The starting design is an antibody Fv, with a heavy chain (HC) and a light chain (LC), modelled against a mostly helical face of tail completion protein gp17 from an unclassified Sphingomonas.

Starting design: VH: QVQLVQSGAEVKKPGASVKVSCKVSGYDLDVYVLHWVRQAPGKGLEWMGGFNYAISYRIYAQKFQGRVTMTEDTSTDTAYMELSSLRSEDTAVYYCATEDLTSPSLGALEPWGRGTLVTVSS VL: QSALTQPPSASGSPGQSVTISCTGTSSDTGGFSYISWYQQHPGKAPKLMIYEVSKRPSGVPDRFSGSKSGNTASLTVSGLQAEDEADYYCSSYVKGPQYRVFGTGTKVTVL

Target: MIEPKLYARLSTLCPNVYPNVAPANYKTPCAVYQCLETETFNTLDGYSNDSFVTFQISISSTVYREASNLARSIRNSLRDWQEDGVHAASWLNEVVAVDDTEDVTLHRIMLFFKFFTTD

Numbering runs sequentially along each chain, and residues without an HC or LC label belong to the target. The light chain sits along the stretch from R9 to P15. The heavy chain's CDR loops cover the helix running through N69, R72 and N76 and also reach across to R9 and P15. All structures and changes in binding here come from computation, not experiment.

## Round 1

Q: LC E52, in CDR-L2, forms a salt bridge with R9. What does LC E52D do?

A: Computed binding goes down sharply, and the antibody can no longer be placed reliably on the target. Aspartate keeps the charge but is one carbon shorter, so it may not reach R9.

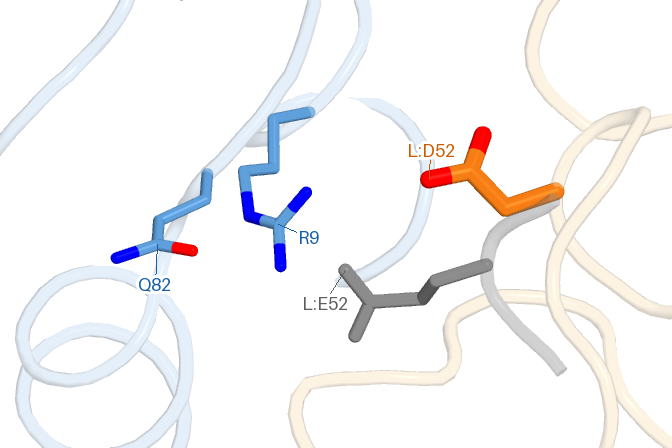
LC E52D near target R9 and Q82, with the old side chain gray, the new one orange and target residues blue. Each close-up shows one of several predicted models, with close polar atoms joined by dashes; the text counts only contacts that most of the models share.

## Round 2

Q: What if LC E52S replaces the same partner of R9 with a small, neutral residue?

A: Again computed binding goes far down, with no dependable pose. Together, the two swaps suggest that this position needs both glutamate's charge and its length.

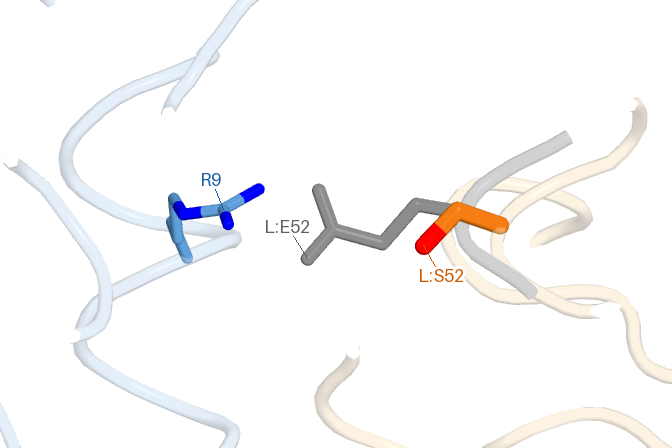
LC E52S beside target R9.

## Round 3

Q: In CDR-L3, LC Y93 rests on T12, and LC P97 lies against L13, C14 and P15. How does LC Y93L + LC P97D fare?

A: Computed binding goes down. The leucine still meets T12, but the aspartate finds no lasting partner, and contacts shift elsewhere in both chains. Lost packing may be the cause, though neither swap can be singled out.

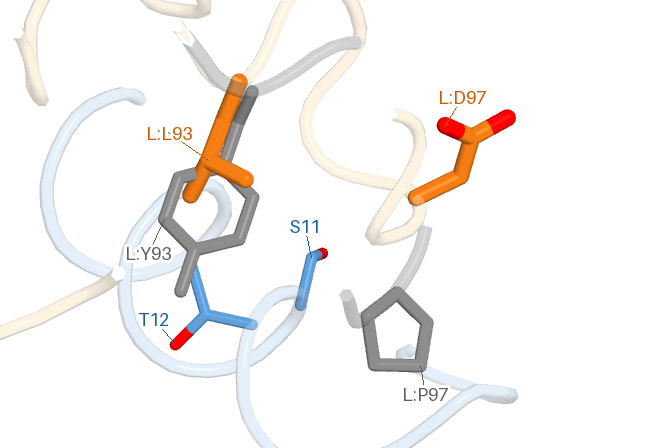
LC Y93L + LC P97D near target S11 and T12, with the old binder overlaid on the new pose.

## Round 4

Q: LC G96, also in CDR-L3, only grazes S11. What follows from LC G96D?

A: Computed binding goes up, and the swap is carried forward. The aspartate also just brushes S11, so its contacts do not explain the gain. Replacing a flexible glycine may steady the loop.

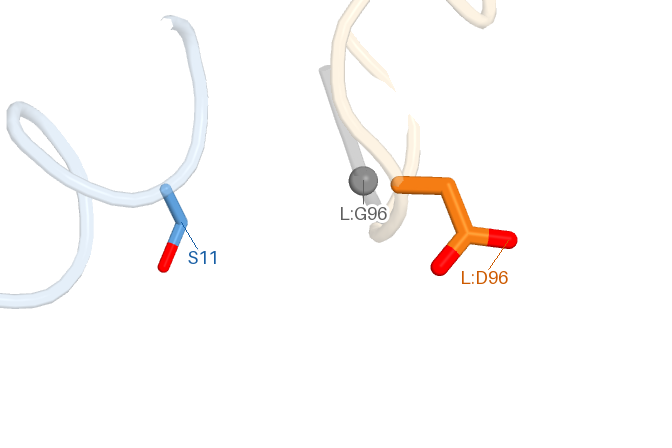
LC G96D beside target S11.

## Round 5

Q: In the best design so far, LC Y93 lies against S11 and T12 and hydrogen-bonds to the S11 backbone. What happens with LC Y93W?

A: The swap sends computed binding down. Tryptophan holds on to T12 but not S11, and LC P97 loses C14 and P15. The larger ring lacks tyrosine's hydroxyl and may nudge the loop out of place.

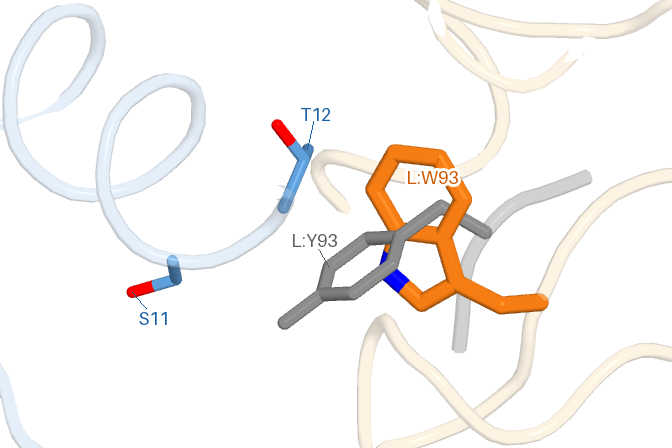
LC Y93W with target S11 and T12.

## Round 6

Q: HC L29 in CDR-H1 and HC T102 in CDR-H3 both lean on R72, and the threonine's backbone hydrogen-bonds to N76. What comes of HC L29D + HC T102S?

A: Computed binding goes up, and both swaps are kept. HC D29 forms a salt bridge with R72, HC S102 retains the bond to N76, and HC D30 gains a hydrogen bond to N69. Hydrogen bonds from HC Y53 to R65 and from LC Q98 to T12 disappear. The new charge pair is a plausible reason for the gain, but neither swap is tested alone.

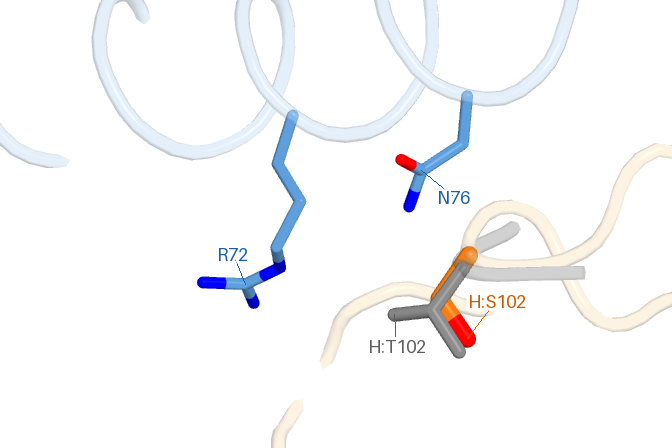
HC T102S with target R72 and N76.

## Round 7

Q: HC L101, in CDR-H3, makes only glancing contact with L13 and S73. How does HC L101Y turn out?

A: Computed binding goes down, even though tyrosine settles against both residues and hydrogen-bonds to the T12 backbone. The contacts do not account for this; fitting the bulky ring may carry a cost.

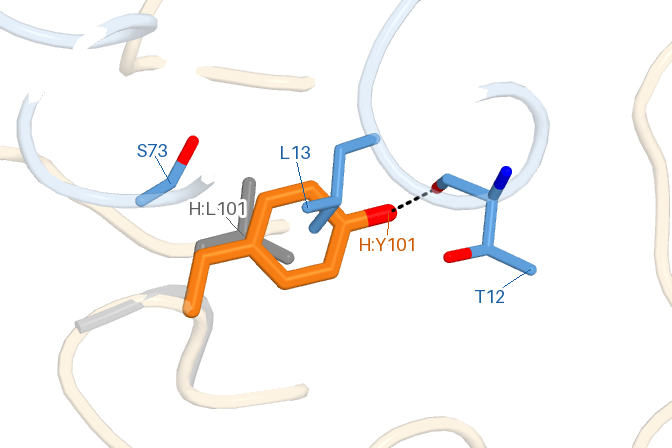
HC L101Y among target T12, L13 and S73.

## Round 8

Q: LC Y93 now rests on T12. What is the effect of LC Y93P?

A: With proline, computed binding goes down, and the position has no stable contact with the target. Proline probably cannot span the gap that tyrosine fills, and it may also bend the loop.

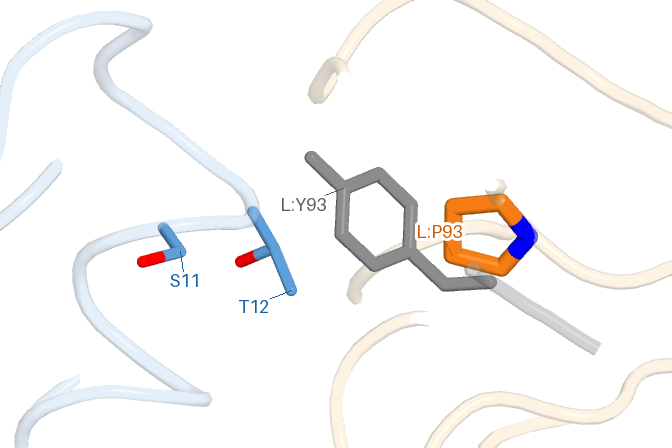
LC Y93P near target S11 and T12.

## Round 9

Q: LC Y34, in CDR-L1, sits against R9 and T12. What happens when LC Y34F removes its hydroxyl?

A: Computed binding holds about level, so tyrosine stays. Phenylalanine touches A8 as well as R9 and T12, and the heavy chain picks up contacts with R65 and L13. The ring seems to matter more than the hydroxyl.

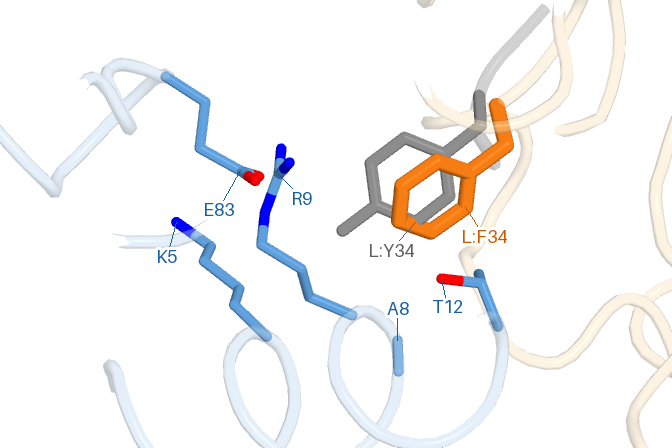
LC Y34F with target K5, A8, R9, T12 and E83.

## Round 10

Q: HC I55, in CDR-H2, nestles among P15, P29, E66 and L70. What does HC I55N do?

A: Computed binding goes down steeply, and no trustworthy pose emerges. Asparagine is similar in size, but its polar amide probably suits this largely nonpolar patch poorly.

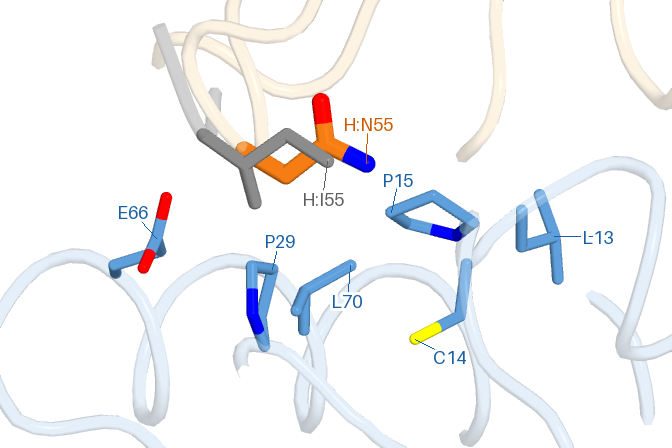
HC I55N among target L13, C14, P15, P29, E66 and L70.

## Round 11

Q: In the best design so far, LC P97 no longer touches the target consistently. How does LC P97Y fare?

A: Computed binding goes up, and the swap joins the design. Tyrosine lies along Y7, A8, S11 and T12, while LC Y34 gains contact with A8. The broad ring probably covers helix surface that proline cannot reach.

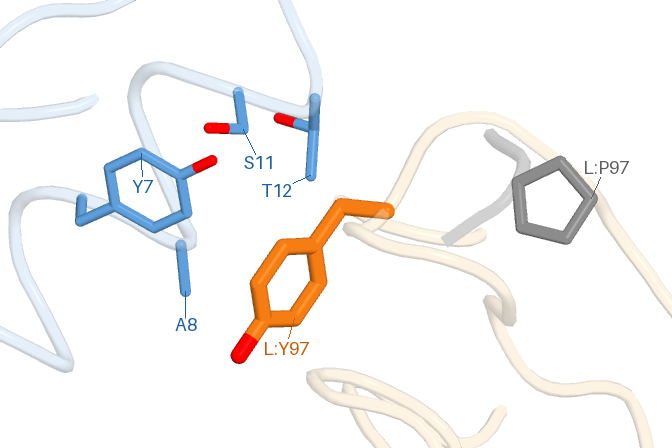
LC P97Y with target Y7, A8, S11 and T12, with the old binder overlaid on the new pose.

## Round 12

Q: With LC Y97 in place, LC Y34 touches A8 and T12. What does LC Y34F do in this setting?

A: Computed binding is essentially unchanged, and the swap is not kept. Phenylalanine adds R9, HC L106 meets L13 and S77, and LC S33 hydrogen-bonds to E83. As in round 9, extra contacts bring no clear predicted benefit.

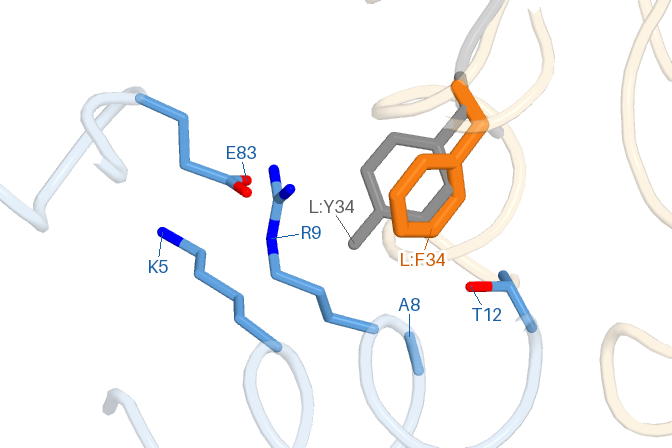
LC Y34F near target K5, A8, R9, T12 and E83.

## Round 13

Q: HC Y57, in CDR-H2, lies against P15. What follows from HC Y57R?

A: Computed binding goes down, although arginine still touches P15, so the contacts alone give no reason. Aromatic rings often stack well on proline, and a flexible, charged chain may be a poorer substitute.

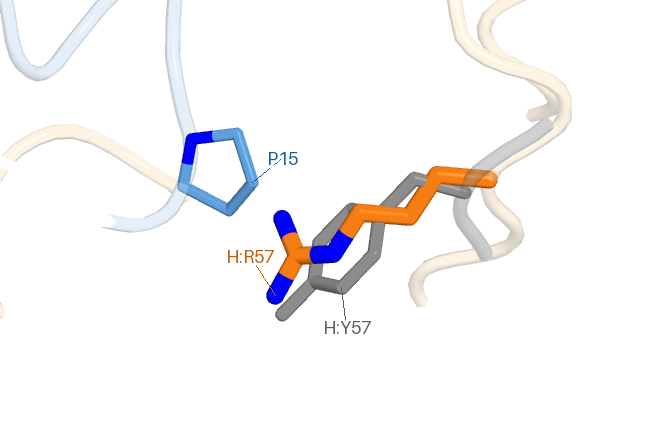
HC Y57R beside target P15.

## Round 14

Q: HC A54, in CDR-H2, sits against N69 and hydrogen-bonds to it through its own backbone. What happens with HC A54D?

A: Computed binding goes a long way down. The aspartate scarcely reaches N69, HC D29 loses its salt bridge with R72, and HC D30 loses both its salt bridge with R65 and its bond to N69. A new hydrogen bond from LC Y34 to E83 does not compensate. A larger, charged residue probably crowds this spot and may repel the CDR-H1 aspartates.

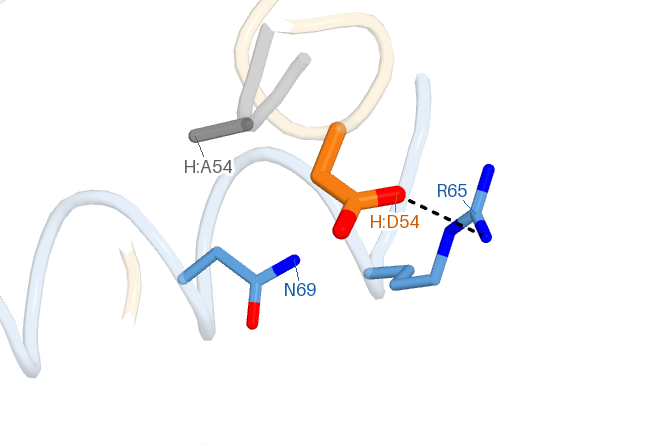
HC A54D with target R65 and N69.

## Round 15

Q: HC S102 hydrogen-bonds to N76 through its backbone. What is the effect of HC S102I?

A: Computed binding stays about the same, and serine remains. Isoleucine keeps the bond to N76, while HC D30 loses its bond to N69. A contact made by the backbone likely leaves some freedom in the side chain.

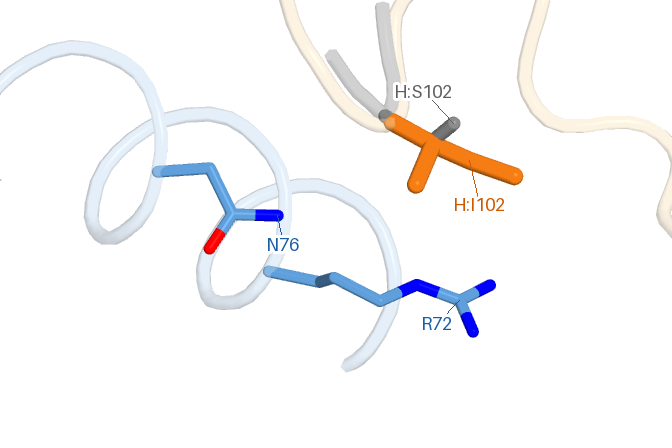
HC S102I with target R72 and N76.

## The best design and what the target favors

The best design overall carries HC L29D + HC T102S + LC G96D + LC P97Y. Its computed binding is far above that of the start, and its interface is predicted with confidence.

Final design: VH: QVQLVQSGAEVKKPGASVKVSCKVSGYDDDVYVLHWVRQAPGKGLEWMGGFNYAISYRIYAQKFQGRVTMTEDTSTDTAYMELSSLRSEDTAVYYCATEDLSSPSLGALEPWGRGTLVTVSS VL: QSALTQPPSASGSPGQSVTISCTGTSSDTGGFSYISWYQQHPGKAPKLMIYEVSKRPSGVPDRFSGSKSGNTASLTVSGLQAEDEADYYCSSYVKDYQYRVFGTGTKVTVL

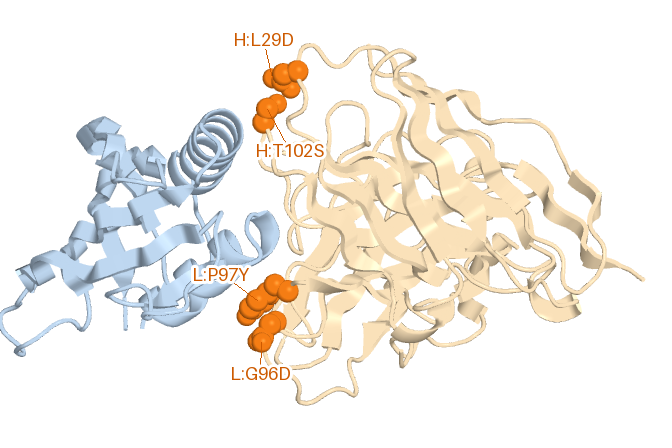
The whole final complex, with the target pale blue, the binder pale orange and side chains that differ from the start as orange spheres.

The predictions favor acidic side chains placed to reach the target's arginines: glutamate at LC 52 for R9, and aspartates at HC 29 and HC 30 for R72 and R65. They favor nonpolar isoleucine at HC 55, tyrosine at HC 57 against P15, and small, neutral alanine at HC 54 beside N69. Along the helix from Y7 to T12 they favor aromatic rings, with tyrosine at LC 93 and LC 97 and either tyrosine or phenylalanine at LC 34. Aspartate is preferred to glycine at LC 96, while HC 102 accepts serine or isoleucine.

The swaps most worth avoiding, by these predictions, shorten LC E52, make HC I55 polar or put an acid at HC 54. Smaller penalties follow tryptophan or proline at LC 93, tyrosine at HC 101 and arginine at HC 57.